Mutating a minibinder against a cyclophilin-like domain-containing protein

The target is a cyclophilin-like domain-containing protein, and the sequence here may be just one domain of it. The binder is a 64-residue minibinder.

Target sequence: MKIRIKDNSVRFRLTRSEVEEFGNTGHYASHTEFNGSKFGYALQVQDGISELQAGFTDNTITLYVPINLAEEWANTDKVGLANSYTLNSGKPLLLLLEKDFVCLDERSEDESDNYPNPKATIHE

Starting binder: SEAARRARLEKELKNYRSTGKYRLLRLSKNLAKKGVDPEVAKVEVSGLEQEWKEEYERIKAANQ

Predicted structure:
């Protein structure tokens, strides 16, 4: 499972088999191991919410998904879910849940401040 | 601490309730998509709900 943390945002990306497991159980978790500790990131269905929420406890970022949205997202061709969640501090936290597709040179992010791709047009 | 243990239990039970409701919804939708007789579907959903409730009570009891 891929996770991206950028500014005040968290994005989860799942492969086909990972989406299937989440779709069957309502949960999927992964981690990165360090000496003496682990950093966790998990996807969990939650009752009583209407949009994506997130928490950070026990060295684990958990993305909480509304039950109906999780069922729809995992069992249809819906690409992703996204919303801004207002924290208790008033600061927005951007949350994204996406299916991981093969890159076809389509980009949804602003890349104007990125380096040019050194491999672009070299072999054509 | 006791406060930390109780908070962890509450989180675990909430996650288990959420997963249970999700699995019931998924089963109900899958049975409807397959065109299963509504009375048969009701029995299957009730069976899963009963299994889930029994496990919930075991988790709750194990953390007394």
């Amino acid at each position: 499972m891929k996770i991206r943390i950028k500014d005040n945002s968290v994005r989860f990306r799942l492969t086909r088999s990972e989406v299937e497991e989440f779709g069957n159980t309502g949960h999927y978790a992964s981690h990165t191991e360090f000496n003496g500790s682990k950093f966790g990131y998990a996807l969990q269905v939650q009752d009583g919410i209407s949009e994506l929420q997130a928490g950070f406890t026990d060295n684990t970022i958990t993305l909480y998904v509304p039950i109906n949205l999780a069922e729809e997202w995992a069992n249809t061709d819906k690409v992703g879910l996204a919303n801004s969640y207002t924290l208790n501090s008033g600061k927005p936290l951007l949350l994204l849940l996406e299916k991981d597709f093969v890159c076809l040179d389509e980009r949804s992010e602003d890349e104007s401040d990125n380096y040019p791709n050194p491999k672009a047009t070299i072999h054509e | 601490s006791e406060a930390a243990r109780r908070a962890r239990l509450e989180k675990e039970l909430k996650n288990y309730r959420s997963t249970g409701k999700y699995r019931l919804l998924r089963l109900s939708k899958n049975l409807a998509k397959k065109g299963v007789d509504p009375e048969v579907a009701k029995v299957e959903v009730s069976g899963l709900e009963q299994e889930w409730k029994e496990e919930y009570e075991r988790i709750k009891a194990a953390n007394q």

The target's site combines strand residues Q44, V45, Q46 and Y64 with helical stretches around G23 to T25 and I67 to E71, and with loop residues G26, D47 and D58. The starting binder lays its first helix across this surface.

All structures and effects on binding here are computed rather than measured. Each variant is made from the working design, the best binder so far, and compared with it. Mutations are always in the binder.

What would you expect R23G to do to the strength of binding, if anything?

Prediction: It probably weakens it greatly. Binder R23 only grazes target N24 and T25, yet with glycine the binder has no reliable placement. Such light contacts hardly explain the loss; glycine's flexibility may instead destabilize the binding helix.

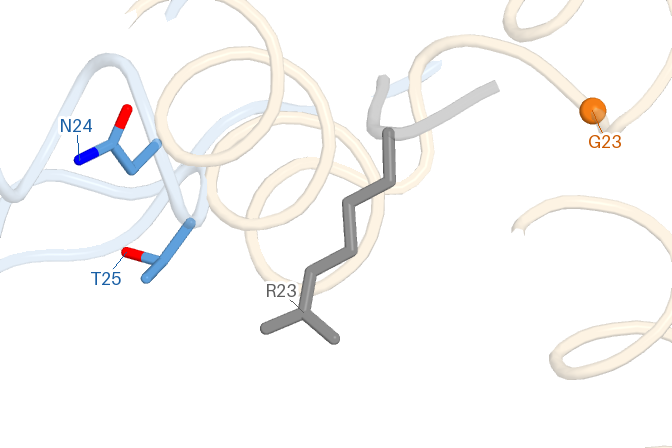
R23G laid onto the earlier design's pose near target N24 and T25, with the old side chain gray, the new residue orange and the target's residues blue. Here and below, any dashes link polar atoms that lie close in one sampled model; the discussion ignores those that don't recur across predictions.

If the binder carried L25S, would its binding get stronger?

Prediction: No, it would weaken instead. Binder L25 rests against target I67, N68 and E71, whereas serine offers only a hydrogen bond to E71. Binder K29 also stops packing against target E71. New contacts from binder N15 and R23 apparently cannot make up for the lost nonpolar cover.

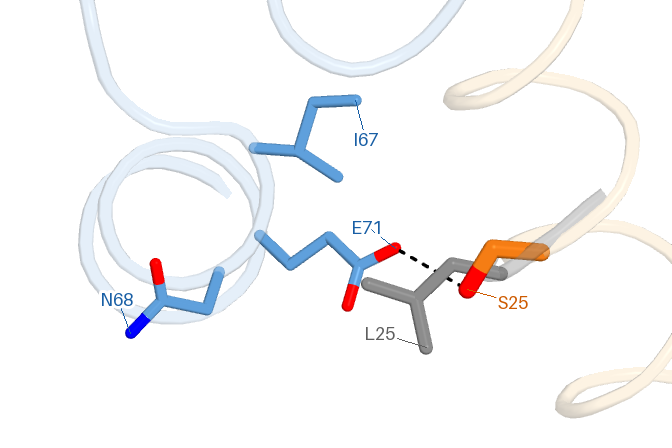
L25S beside target I67, N68 and E71.

Is the interaction likely to be reinforced by K11R, K14S and R23L together?

Prediction: Yes, likely reinforced. Binder position 11 trades a hydrogen bond to target T57 for bonds to Q46 and Y64, and the arginine also lies against Y64. Binder S14 hydrogen-bonds to target Q46, where lysine only packed, and binder L23 settles against target T25. Binder S18 adds a bond to target Q46, while binder L25 loses touch with target N68.

The richer polar network may explain the gain, but no single mutation can take the credit. All three enter the working design.

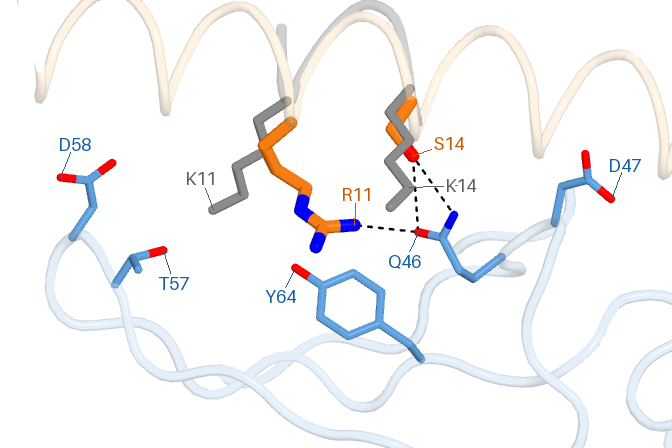
K11R and K14S with target Q46, D47, T57, D58 and Y64.

In your view, is Y16V a gain or a loss for binding?

Prediction: Seemingly a gain. Neither residue at this first-helix position holds a steady contact with the target. Binder L25 regains its packing against target N68, so the effect may be indirect, though its cause is unclear. Y16V is carried forward.

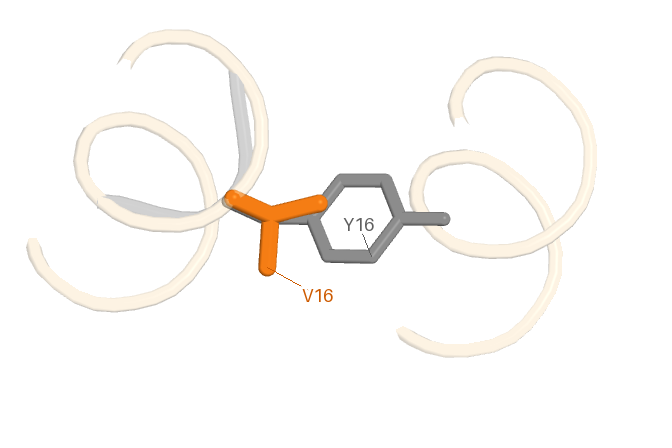
Y16V, with no target residue near enough to draw.

What, if anything, would K21H do to binding?

Prediction: Probably next to nothing. Binder K21 lies against target D47 and I67 and forms a salt bridge with D47. Histidine replaces these contacts with a hydrogen bond to D47, which appears to serve about as well. The working design keeps K21.

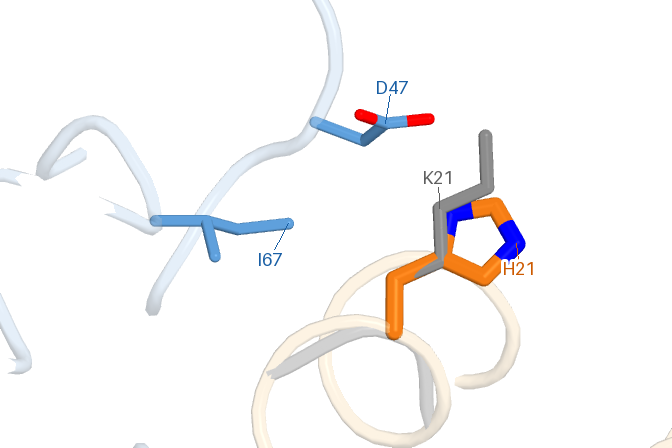
K21H beside target D47 and I67.

Would a binder carrying L25F hold the target more tightly?

Prediction: No, binding would stay about the same. Phenylalanine keeps leucine's contacts with target N68 and E71 and also reaches I67. The patch seems to accept a larger nonpolar group without rewarding it, and leucine stays.

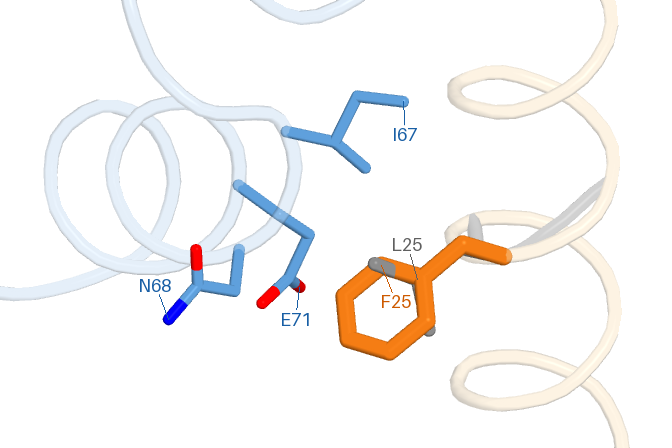
L25F with target I67, N68 and E71.

Is T19H likely to reinforce the interaction?

Prediction: No, it likely undermines it. Binder T19 hydrogen-bonds to target Q44, while histidine instead touches target T25 and bonds to its backbone. Although binder N15 picks up a bond to target Q44, the compact threonine seems to suit this space better than a ring.

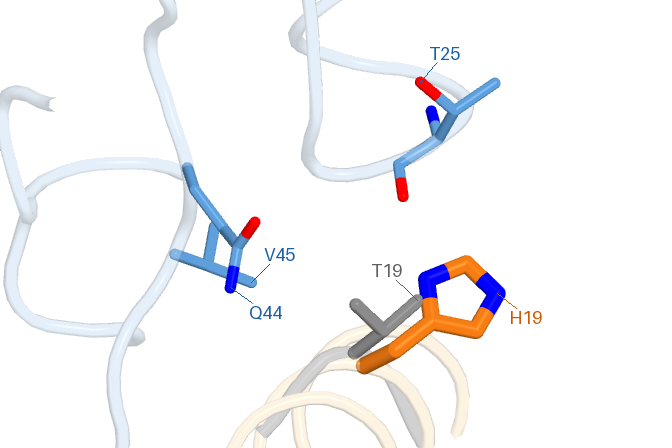
T19H among target T25, Q44 and V45.

Would you call S46A a gain or a loss for binding?

Prediction: Seemingly neither; a wash. Binder position 46 lies in the second helix, and neither serine nor alanine engages the target consistently. The mutation is not kept.

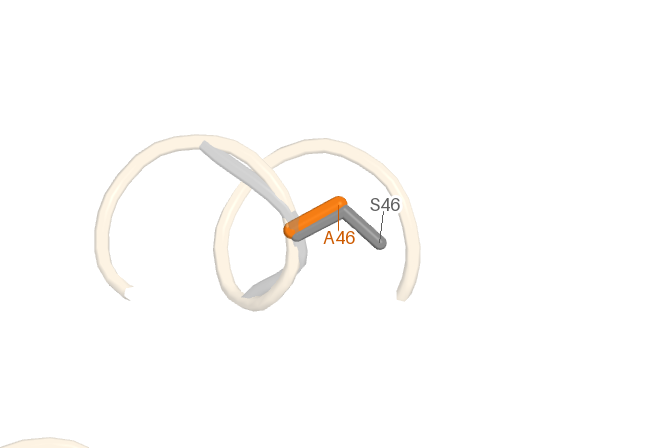
Binder mutation S46A, with no target residue within drawing range.

What would you expect from S14N, R26A and K29I together?

Prediction: Probably much weaker binding. In the working design, binder S14 hydrogen-bonds to target Q46, binder R26 bonds to target N24 and the G23 backbone, and binder K29 forms a salt bridge with target E71. The variant yields no trustworthy complex. Alanine and isoleucine cannot supply those polar side-chain bonds, a plausible cause, but the three effects cannot be separated.

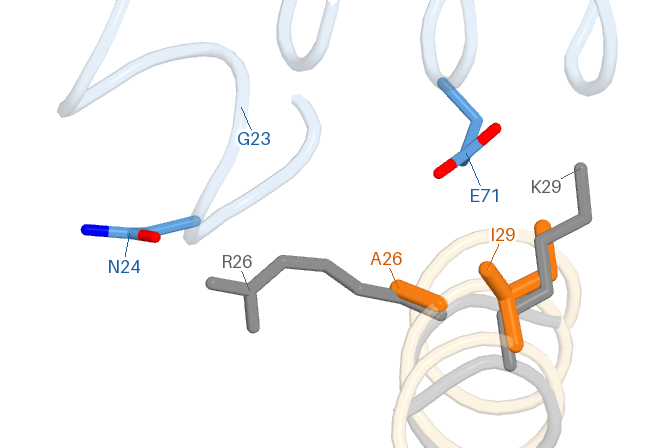
R26A and K29I with target G23, N24 and E71.

If the binder carried K21N, would it bind more strongly?

Prediction: No, binding would hardly change. Asparagine hydrogen-bonds to target D47, replacing lysine's salt bridge and packing, and binder R8 loses its salt bridge with target D58. As with histidine, a polar partner for target D47 seems sufficient without a full positive charge. The working design is unchanged.

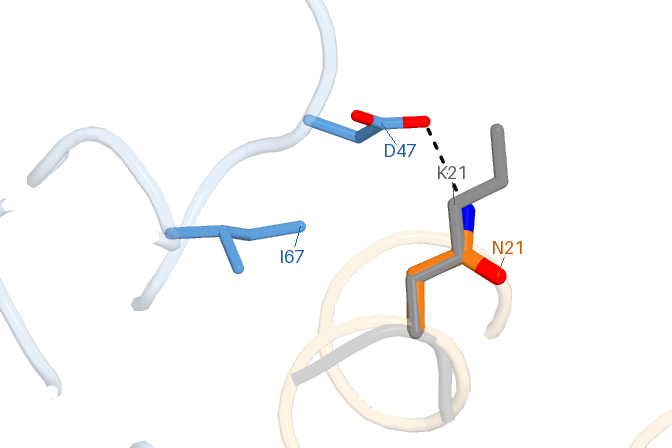
K21N beside target D47 and I67.

Are S18T, L23V and L25M together likely to reinforce the interaction?

Prediction: No, they likely undermine it severely. Binder S18 hydrogen-bonds to target Q46 and the D47 backbone; threonine packs in the same area but makes neither bond. Valine still touches target T25, and methionine meets target I67 and E71 where leucine met N68 and E71.

Binder S14 also loses its bond to target Q46, and binder K29 its packing against target E71, despite new contacts from binder R8 and R26. Threonine's extra methyl may disturb the polar network, although no variant tests it alone.

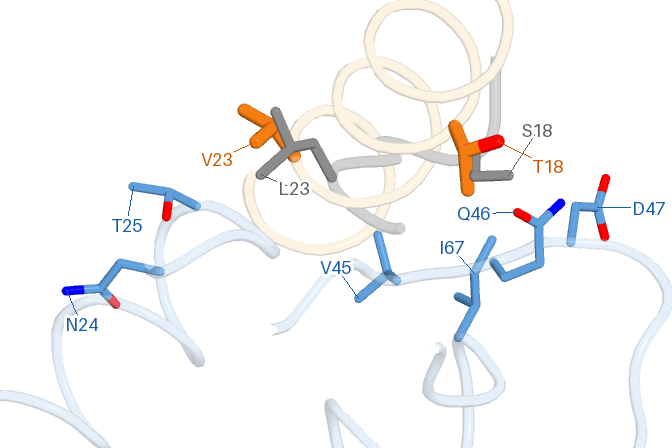
S18T and L23V with target N24, T25, V45, Q46, D47 and I67.

Does L23Y strike you as a gain or a loss for binding?

Prediction: Seemingly a wash. Tyrosine leans on target T25 just as leucine does, suggesting that the ring and hydroxyl add little here. Leucine remains.

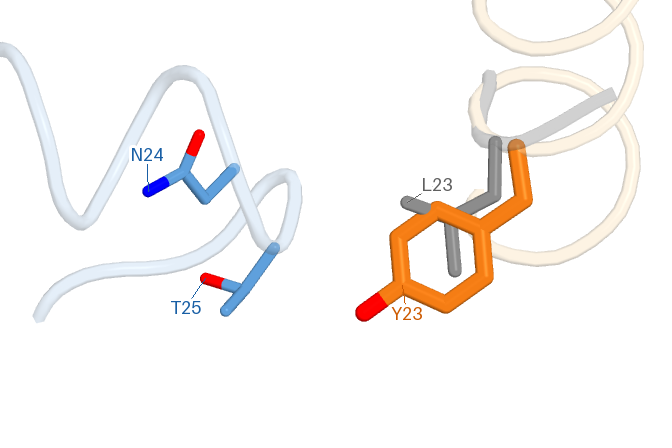
L23Y near target N24 and T25.

How would you expect Y22R to affect binding, if at all?

Prediction: It probably weakens it sharply. Binder Y22 nestles among target G23, T25, G26, V45, I67, A70 and E71, and hydrogen-bonds to the G23 backbone. With arginine, no dependable bound arrangement emerges. A flexible, charged side chain is presumably a poor substitute for an aromatic ring in this partly nonpolar pocket.

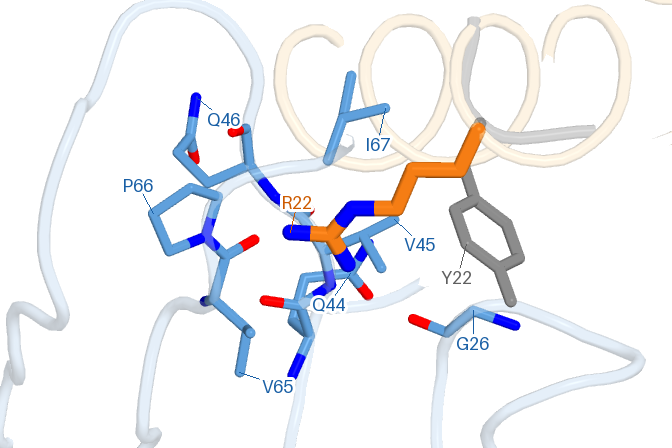
Y22R laid onto the earlier design's pose, with target residues including G26, V45 and I67.

Would binding get stronger with A4E, R11Q and E51A?

Prediction: No, it would stay about the same. Binder positions 4 and 51, in the first and second helices, make no lasting target contact before or after. Glutamine at binder position 11 loses arginine's hydrogen bond to target Y64 but still packs there and bonds to target Q46, which may be enough. None of these mutations is kept.

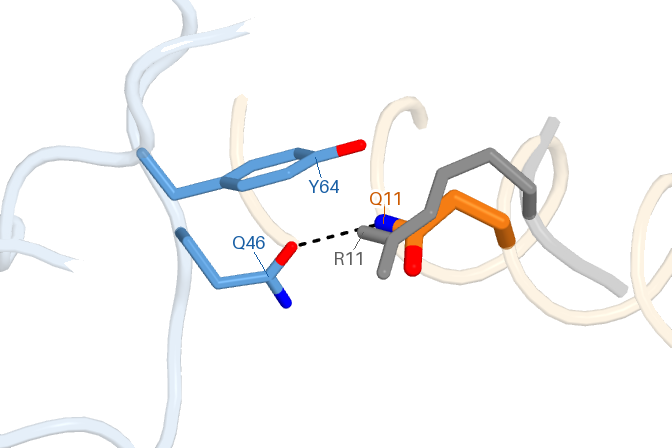
R11Q with target Q46 and Y64.

Is the interaction likely to be reinforced by L24A?

Prediction: Yes, likely reinforced. Neither leucine nor alanine at this first-helix position steadily touches the target, so contacts do not explain the gain. Alanine's strong helical preference is one possible reason. L24A joins the working design.

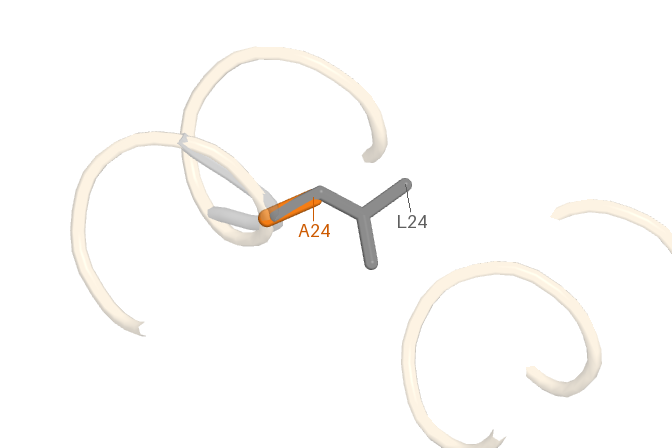
L24A, with no target residue close enough to show.

Is the combination of S14D, L23F and L25G a gain or a loss for binding?

Prediction: Seemingly a large loss. The variant cannot be placed on the target with confidence. It alters the binder residues that bond to target Q46 and pack against target T25, N68 and E71. Glycine removes a packing side chain and may loosen the helix, while aspartate may be unwelcome near target D47, but the blame cannot be assigned to one mutation.

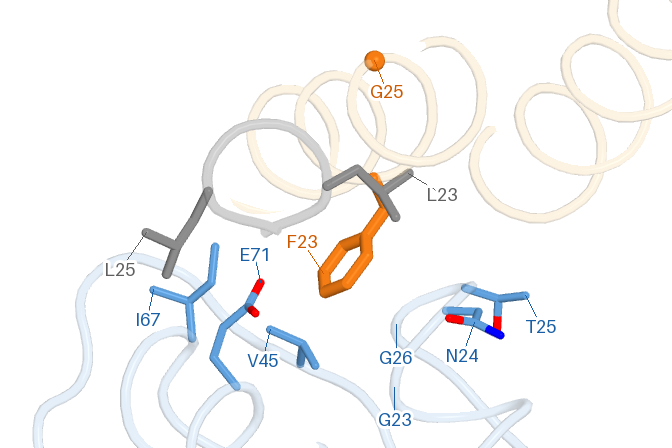
L23F and L25G with target residues including N24, T25, I67 and E71.

The best design overall carries K11R, K14S, Y16V, R23L and L24A. It is predicted to bind far better than the start, with a confidently modelled interface.

Final binder: SEAARRARLERELSNVRSTGKYLALRLSKNLAKKGVDPEVAKVEVSGLEQEWKEEYERIKAANQ

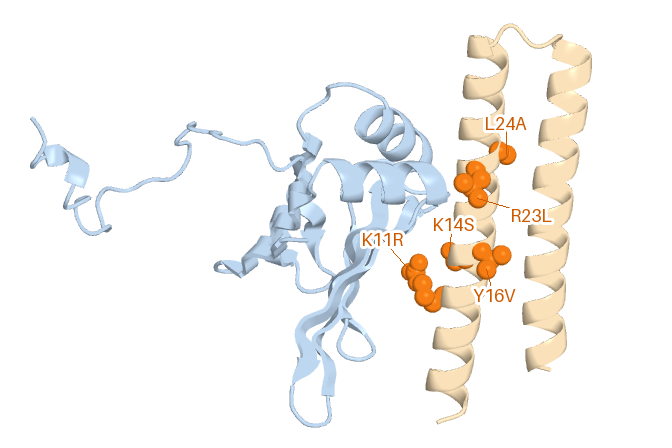
The final complex, with the target pale blue, the binder pale orange and side chains that differ from the start as orange spheres.

For this target, the predictions favor a binding helix centered on Y22, whose ring sits by target V45, I67 and A70. Small hydroxyl side chains suit the strand and its adjoining loop: binder S14 and S18 bond to target Q46, S18 also to the target's D47 backbone, and binder T19 to target Q44. Arginine or glutamine at binder position 11 can engage target Q46 and Y64.

They also favor bulky packing groups, with leucine or tyrosine at binder position 23 and leucine or phenylalanine at 25. Binder position 21 accepts lysine, histidine or asparagine opposite target D47, which also pairs with binder R17 in the final design. Long, basic binder residues R26 and K29 serve target G23, N24 and E71. Away from direct contact, the smaller valine at binder position 16 and alanine at 24 are preferred.

The predictions argue against glycine in the binding helix, histidine at binder position 19, arginine at 22 and serine at 25. Less certainly, because those mutations come in groups, they also discourage giving up the polar bonds of binder S18, R26 and K29.